Substitutions in a minibinder against a bacterial molybdenum cofactor carrier

The starting design is a helical minibinder of 91 residues, modelled with its first two helices and the loop between them lying against the target, a bacterial molybdenum cofactor carrier. All structures here are computed, and every change in binding reflects how a prediction rates the interface, with nothing measured.

Target sequence: MLLKIISGGQTGADRAALDAGLDAGFPIGGSCPVGRMAEDGPIDQRYNLLEIGGGYRQRTRKNVADGDGTAIFYDAYLQGGTEATVAFCIKQGKPYKLIDIALVTQTVAVDLLMDFVQQFNISILNVAGPRASGCPAIYDYVNQVISQVIQRSMAE

Starting design: MLSLKELLEALESVGYGLDVSDEEAEIMAKAIQAIQVLMKEKGKNVETPEQIQDVEKAREKLDKLSEIFKRFGFDLKNAKIEDLEEFIKKR

In silico complex, binder last:
């Protein structure tokens, strides 16, 4: 049973997932870098995130560790920090689900993530993907998909 | 022999079931992008030196992936999808 969404608080995929949780009144969390660093300035305090040392890499590693599984969104190619997230999932033995927003409709993505959550008994879902500057379409896609996953999880 | 689509789908579940090093985990994550490159170049004319180099780099990454699976006793290059699914299920 899904109980919490966690992410790193960066623009794009991270922020979209946390916003989906806040808007639904659903529990959120996660770790961010000391100083609450993000592309658009310090992460707002309303995102109840734990500040940890080691920069973006270490808070990503910790979010993978703290989640029961990770939903990973990307556009066409896995690369950069999103590729690093996959490597952390593999190394830590954590389930992950890849969603290519260029190929997968939002409706299909919701179905895939509901199946993923059920298959691996995920209570804490970590959400990862690119920053807004690297993928302009990512925020709206992830926000809509995670909002629907939350709504369907709350109805069950 | 596995198709590129079959290999990509299988890798989504395999990584969390293998006891790999940090370097091996990075190689496996890079193999996903390599498969994507090869799938997108399939059926196109590969004519420029850059396109040729991209395809060759992607194949090298798949060779490294195959070496990792061999360490776990699995011959990725000669497997059918049913063999890989059984291997993953037992992990």
């Amino acid at each position: 049973m899904l109980l919490k969404i966690i992410s790193g608080g960066q623009t794009g995929a991270d922020r979209a997932a946390l916003d989906a949780g806040l808007d639904a009144g659903f529990p959120i969390g996660g770790s961010c870098p000391v100083g609450r660093m993000a592309e658009d300035g310090p992460i707002d305090q309303r995102y109840n995130l734990l500040e940890i040392g080691g920069g973006y890499r270490q808070r990503t590693r910790k979010n993978v560790a703290d989640g029961d599984g990770t939903a990973i969104f990307y556009d066409a190619y896995l690369q950069g920090g999103t590729e690093a997230t996959v490597a952390f999932c593999i190394k830590q033995g954590k389930p992950y689900k890849l969603i290519d927003i260029a190929l997968v409709t939002q409706t299909v993505a919701v179905d895939l993530l509901m199946d993923f959550v059920q298959q691996f008994n995920i209570s804490i879902l970590n959400v990862a993907g690119p920053r807004a500057s690297g993928c302009p379409a990512i925020y709206d896609y992830v926000n809509q998909v995670i909002s629907q996953v939350i709504q369907r999880s709350m109805a069950e | 022999m596995l198709s590129l689509k079959e290999l990509l789908e299988a890798l989504e579940s395999v990584g969390y079931g293998l006891d790999v090093s940090d370097e091996e985990a990075e190689i496996m994550a890079k193999a996903i992008q390599a498969i994507q490159v090869l799938m997108k170049e399939k059926g196109k004319n590969v004519e420029t030196p850059e396109q040729i180099q991209d395809v060759e780099k992607a194949r090298e990454k798949l060779d490294k992936l195959s070496e990792i699976f061999k360490r776990f006793g699995f011959d990725l290059k000669n497997a059918k999808i049913e063999d890989l699914e059984e291997f993953i299920k037992k992990r």

Binder helix 1 runs beside a target strand. The backbone of binder Leu11 hydrogen-bonds to target Tyr96, binder Glu12 pairs with target Lys97, and binder Tyr16 rests against the neighbouring target loop. Binder helix 2 crosses a target helix, laying Ala25, Met28 and Ala29 over the surface around target Val86, Ala87 and Ile90, with salt bridges from binder Asp22 to target Lys91 and binder Lys30 to target Glu83. Further along, binder Ile32, Gln36, Val37 and Lys40 meet the stretch from target Tyr74 to Leu78.

All substitutions are in the binder. Each candidate is built from and compared with the working design, meaning the best so far, which is initially the starting design.

What does Y16L+V20A do, in helix 1 and the loop after it?

Result: The pair is predicted to be severely damaging and is dropped. Binder Tyr16 lies against target Gly93, Lys94, Pro95 and Phe120, and the backbone of binder Val20 hydrogen-bonds to target Lys91. The candidate cannot be placed reliably on the target. Alanine keeps the backbone groups, whereas leucine lacks the broad ring, so losing tyrosine is a plausible cause, though the two changes are not separated.

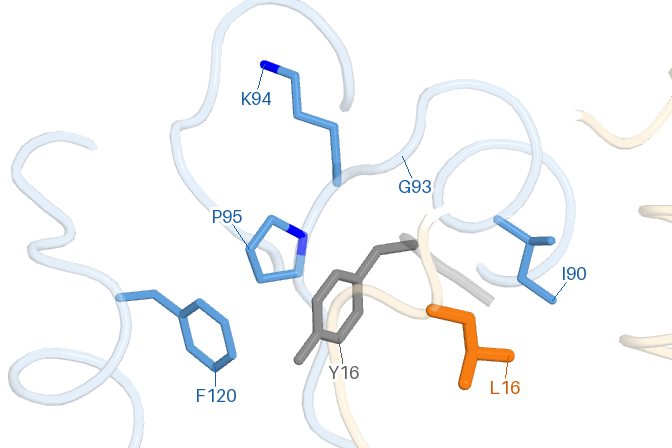
Close-up of Y16L with target Ile90, Gly93, Lys94, Pro95 and Phe120, showing the old side chain in gray, the new one in orange and target residues in blue. Dashes in these pictures mark polar contacts in a single prediction; a bond that most other predictions lack is treated as absent in the text.

How does E9D, in helix 1, fare?

Result: It is predicted to strengthen binding, and Asp9 enters the working design. The side chain keeps its negative charge and becomes one carbon shorter. Neither version holds a steady contact with the target, so the contacts do not explain the gain.

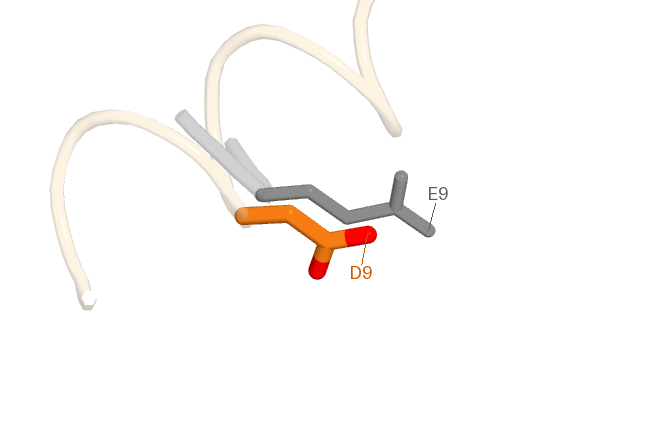
Close-up of E9D, with no target residue near enough to be drawn.

What follows from K30M+I32K in helix 2?

Result: Predicted binding weakens sharply, and the working design stands. Binder Lys30 pairs with target Glu83, while binder Ile32 nestles against target Leu78 and Leu98. The candidate, which has no dependable binding position, removes a charge from a salt bridge and puts one among hydrocarbon side chains. Either change could be costly.

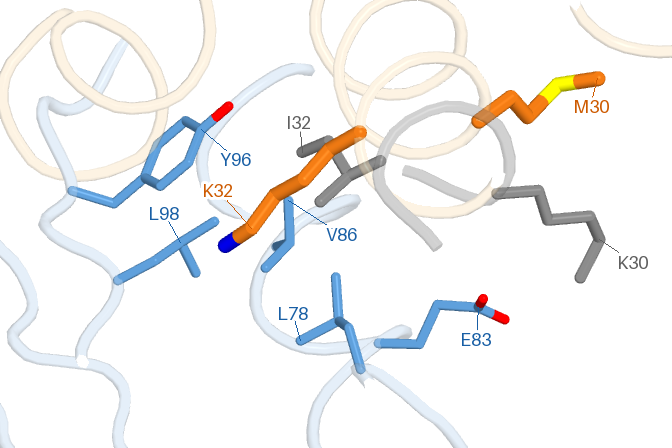
Close-up of I32K and K30M laid onto the earlier design's pose, with target Leu78, Glu83, Val86, Tyr96 and Leu98.

What is the effect of A25M, early in helix 2?

Result: This single substitution is predicted to be highly damaging and is discarded. The methyl group of binder Ala25 sits against target Ile90 and Lys91, and with methionine the prediction no longer settles on a complex. The helices probably approach too closely here to admit a long side chain, even a nonpolar one.

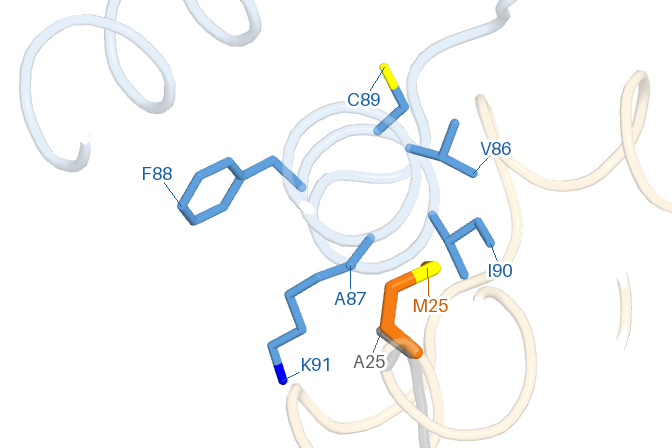
Close-up of A25M laid onto the earlier design's pose, with target Val86, Ala87, Ile90 and Lys91 among the residues drawn.

How does the design respond to E12D in helix 1?

Result: The substitution is predicted to weaken binding, so Glu12 stays. Binder Glu12 forms a salt bridge with target Lys97, lies along target Tyr96 and Leu98, and hydrogen-bonds to the Leu98 backbone. Aspartate keeps only the salt bridge. Charge alone seems insufficient: the extra carbon of glutamate apparently lets it reach the backbone and cover the strand as well.

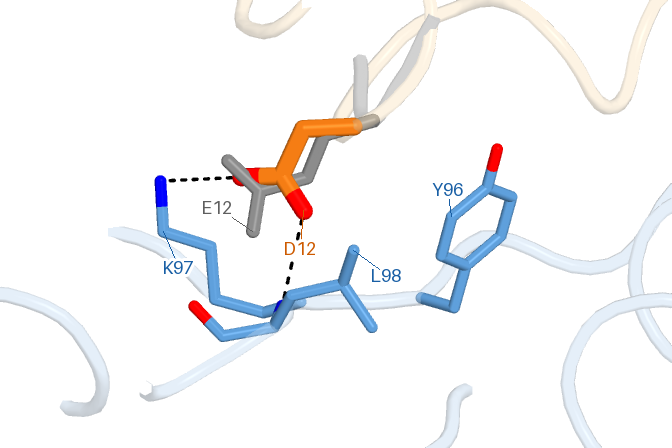
Close-up of E12D with target Tyr96, Lys97 and Leu98.

What happens with A29L, in the middle of helix 2?

Result: It is predicted to be damaging and is not kept. Binder Ala29 touches target Val86 and Ala87, whereas leucine meets Val86 and Glu83. Binder Gln33 gains a hydrogen bond to target Glu83, but binder Lys30 loses its salt bridge to that residue. The salt bridge from binder Glu26 to target Arg57 also goes, as does the backbone bond from binder Val20 to target Lys91. Such scattered losses suggest that the added bulk shifts the helix.

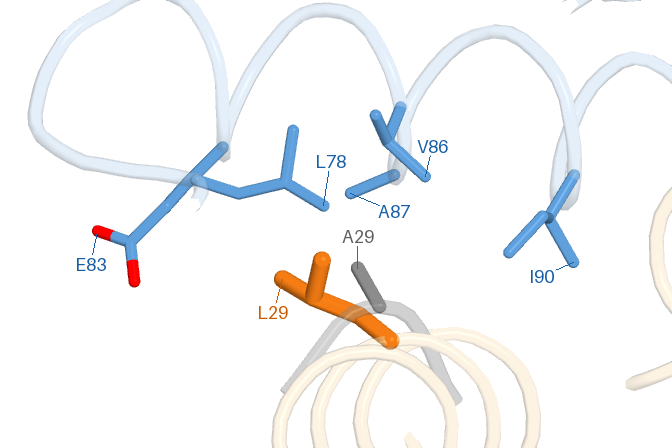
Close-up of A29L with target Leu78, Glu83, Val86, Ala87 and Ile90.

What does E12W+K40Y do, with one substitution in each of the first two helices?

Result: Binding is predicted to be much weaker, and both are left behind. Tryptophan cannot reproduce the salt bridge between binder Glu12 and target Lys97. In the working design, binder Lys40 touches target Ala76 and Tyr77, hydrogen-bonds to the Ala76 backbone and pairs with target Asp100, a charge pairing that tyrosine cannot make. No trustworthy complex emerges, and the loss cannot be divided between the two rings.

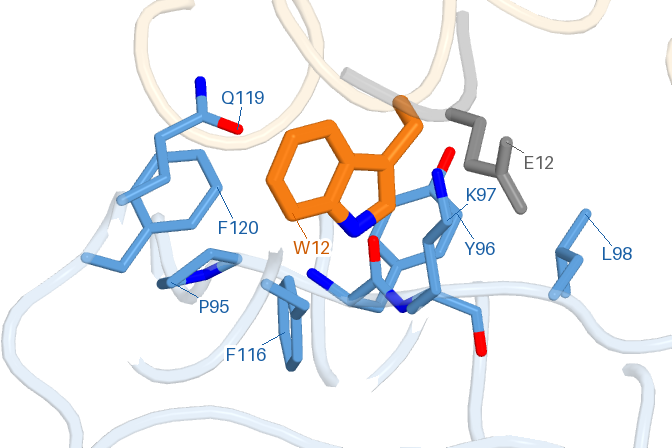
Close-up of E12W laid onto the earlier design's pose, with target Tyr96, Lys97, Leu98 and Phe120 among the residues drawn.

How does Q36S, late in helix 2, compare?

Result: Serine is predicted to weaken binding, and Gln36 remains. Binder Gln36 hydrogen-bonds to target Tyr74 and the backbone of target Leu78 while lying against target Tyr74 and Tyr77. Serine retains only the bond to Leu78. Binder Lys40 also loses its polar links to target Ala76 and Asp100, and binder Val20 its bond to target Lys91. The site appears to need a polar side chain long enough to span it.

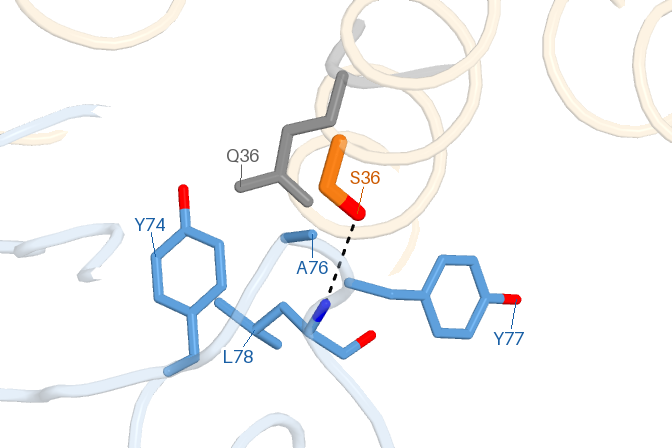
Close-up of Q36S with target Tyr74, Ala76, Tyr77 and Leu78.

What comes of L11D+E12Q+I32V, across helices 1 and 2?

Result: The combination is predicted to be very damaging and is set aside. Binder Leu11 bonds to target Tyr96 through its backbone, which aspartate could also do, although a charge in place of leucine may unsettle the binder itself. Gln12 has the length of glutamate without its charge for target Lys97, and Val32 offers less surface to target Leu78 and Leu98. The candidate's placement is uncertain, so these remain possible causes only.

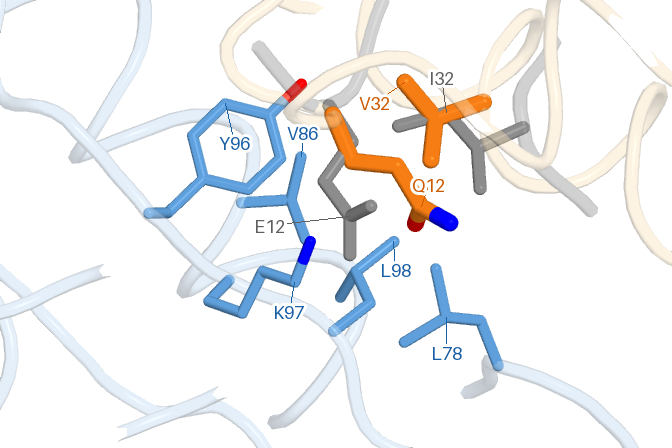
Close-up of E12Q and I32V with target Leu78, Val86, Tyr96, Lys97 and Leu98.

How does L18I+A29N+Q33Y fare, in the loop and helix 2?

Result: A large loss of binding is predicted, and the working design is unchanged. Binder Leu18 only grazes target Ile90, and binder Gln33 just brushes target Leu78, Gln79 and Glu83. Asparagine puts a larger, polar group where binder Ala29 meets target Val86 and Ala87. Crowding there would fit the A29L result, but with three substitutions and no reliable complex, the cause stays open.

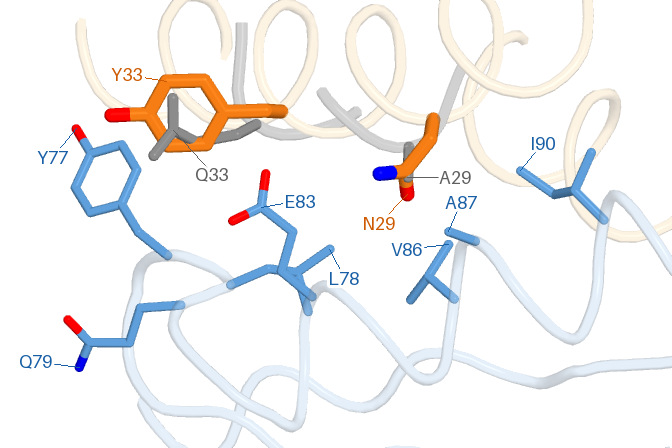
Close-up of A29N and Q33Y with target Tyr77, Leu78, Gln79, Glu83, Val86, Ala87 and Ile90.

What does L18Y+A29V+K30L do in the same region?

Result: This set is predicted to weaken binding and is not carried forward. Binder Val29 keeps the contacts with target Val86 and Ala87 and adds target Glu83, but Leu30 gives up the salt bridge to Glu83, and Tyr18 loses the light touch on target Ile90. Binder Val20 now reaches Ile90, while binder Tyr16 slips off target Gly93 and Lys94 and binder Glu26 parts from target Arg57. The new nonpolar contacts apparently fail to repay these losses.

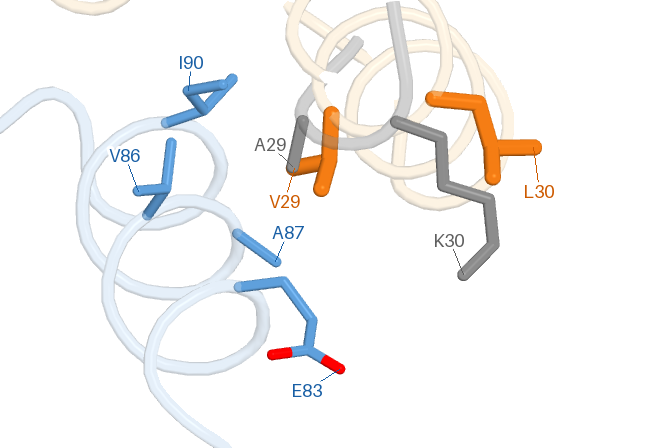
Close-up of A29V and K30L with target Glu83, Val86, Ala87 and Ile90.

What is the outcome of M28Y+I32V+E85Y, in helices 2 and 4?

Result: Together they are predicted to be strongly damaging, and none is retained. Flexible binder Met28 fits against target Ile90, where a rigid ring may be harder to accommodate. Valine again trims the side chain that meets target Leu78 and Leu98, while binder Glu85 has no lasting target contact. The prediction yields no convincing arrangement, and no single substitution can be blamed.

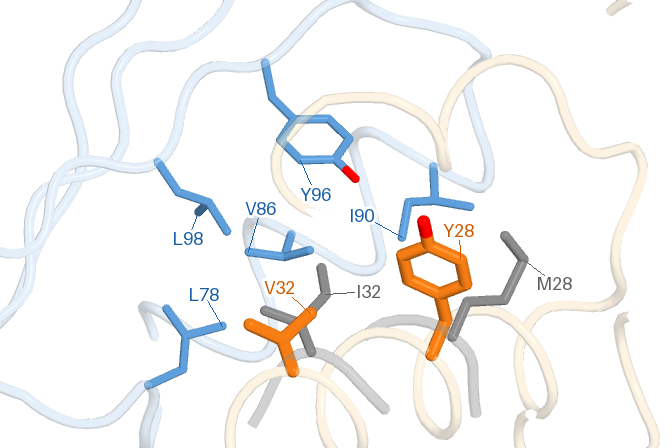
Close-up of I32V and M28Y with target Leu78, Val86, Ile90, Tyr96 and Leu98.

How does the design respond to G15I+Y16D+A25F, in helices 1 and 2?

Result: Predicted binding falls steeply, so the candidate is dropped. Binder Gly15 lightly touches target Ile90 and binder Ala25 sits against Ile90 and Lys91, so isoleucine and phenylalanine both add bulk near the same target helix. Aspartate removes the Tyr16 ring from target Pro95 and Phe120. The candidate finds no secure position, which agrees with crowding as inferred for A25M, though all three changes may contribute.

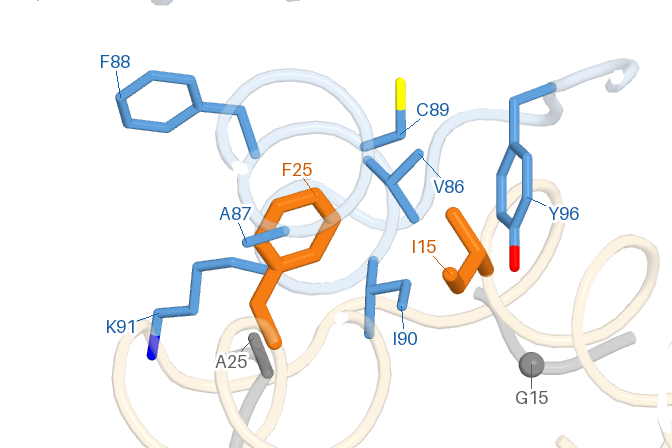
Close-up of A25F and G15I laid onto the earlier design's pose, with target Val86, Ala87, Ile90, Lys91 and Tyr96 among the residues drawn.

What happens with A29E+Q36V in helix 2?

Result: The pair is predicted to weaken binding greatly and is not adopted. Binder Glu29 still touches target Val86 and Ala87, but also brings its negative charge against target Glu83. Binder Val36 touches only target Tyr74 and cannot make the hydrogen bonds of glutamine. Binder Leu8 gains contact with target Leu98, while binder Ile32 leaves target Leu78 and the salt bridges from binder Glu26 and Lys30 disappear. Bulk, charge repulsion and lost hydrogen bonds may all play a part.

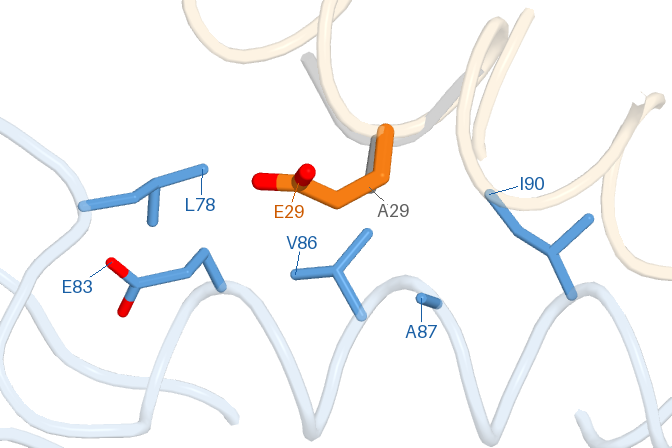
Close-up of A29E with target Leu78, Glu83, Val86, Ala87 and Ile90.

What does S13Q+Q33R do, in helices 1 and 2?

Result: The pair is predicted to be advantageous, and both join the working design. Binder position 13 makes no steady target contact before or after. Where binder Gln33 merely skims the surface, Arg33 lies against target Tyr77 and Leu78, whose ring and hydrocarbon suit its flat tip and long stem. The gain comes despite binder Ile32 leaving target Leu98 and binder Lys40 losing its polar links to target Ala76 and Asp100. Arginine is the likelier contributor, but is not tested alone.

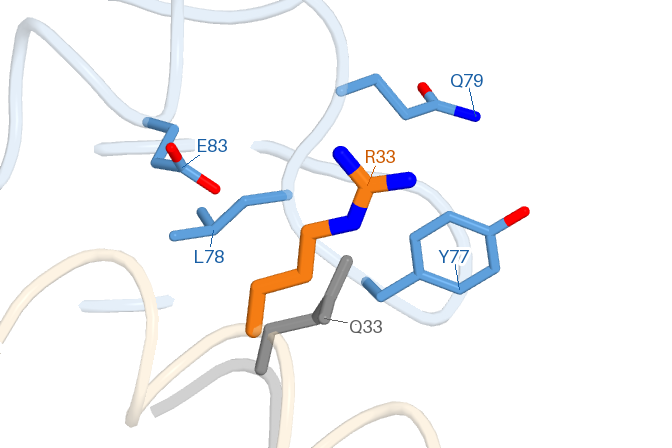
Close-up of Q33R with target Tyr77, Leu78, Gln79 and Glu83.

How does A34G+E41F+R71K fare, in helices 2 and 3?

Result: The combination is predicted to strengthen binding, and all three are carried forward. None of these binder positions holds a steady target contact, with either the old or the new residue. The contacts therefore offer no explanation, and no one substitution earns the credit.

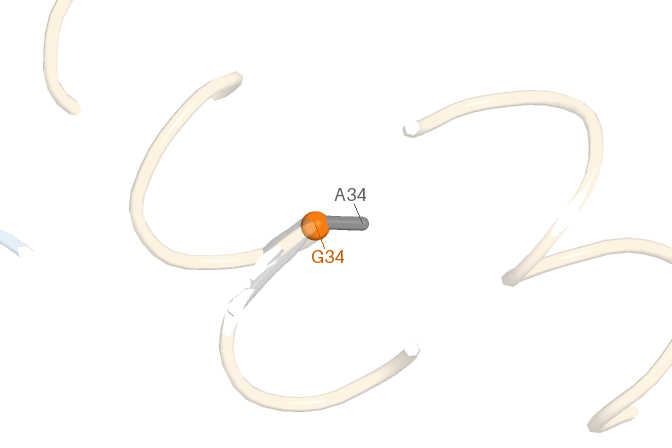
Close-up of A34G, with no target residue near enough to be drawn.

The best design overall carries E9D+S13Q+Q33R+A34G+E41F+R71K. It is predicted to bind far more strongly than the starting design, with a confidently modelled interface. Of its new residues, only Arg33 is in steady contact with the target.

Final design: MLSLKELLDALEQVGYGLDVSDEEAEIMAKAIRGIQVLMKFKGKNVETPEQIQDVEKAREKLDKLSEIFKKFGFDLKNAKIEDLEEFIKKR

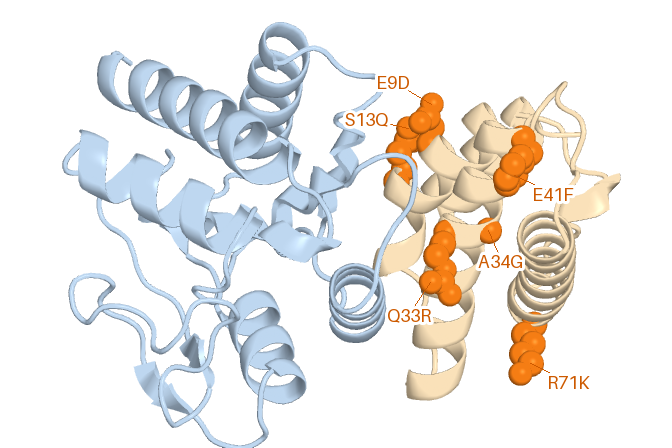
The whole final complex, with the target in pale blue, the binder in pale orange and the side chains that differ from the start as orange spheres.

Against this target, the predictions favor small side chains where binder helix 2 crosses target Val86, Ala87, Ile90 and Lys91: alanine at binder positions 25 and 29. They favor glutamate at binder position 12, with both the charge for target Lys97 and the reach for the Leu98 backbone, and glutamine at 36 to link target Tyr74 and Leu78. Single substitutions support each of these choices.

Evidence from combined substitutions, which is less certain, favors an aromatic ring at binder position 16 over target Pro95 and Phe120, nonpolar Met28 and Ile32 against target Ile90 and Leu78, Lys30 opposite target Glu83, and Arg33 along target Tyr77. The best model also keeps salt bridges from binder Asp22 and Glu26 to target Lys91 and Arg57, and backbone hydrogen bonds from binder Leu11 and Val20. The predictions point away from adding bulk at 25 or 29, shortening the polar side chains at 12 or 36, burying a charge among the target's leucines, and trading salt bridges for nonpolar surface.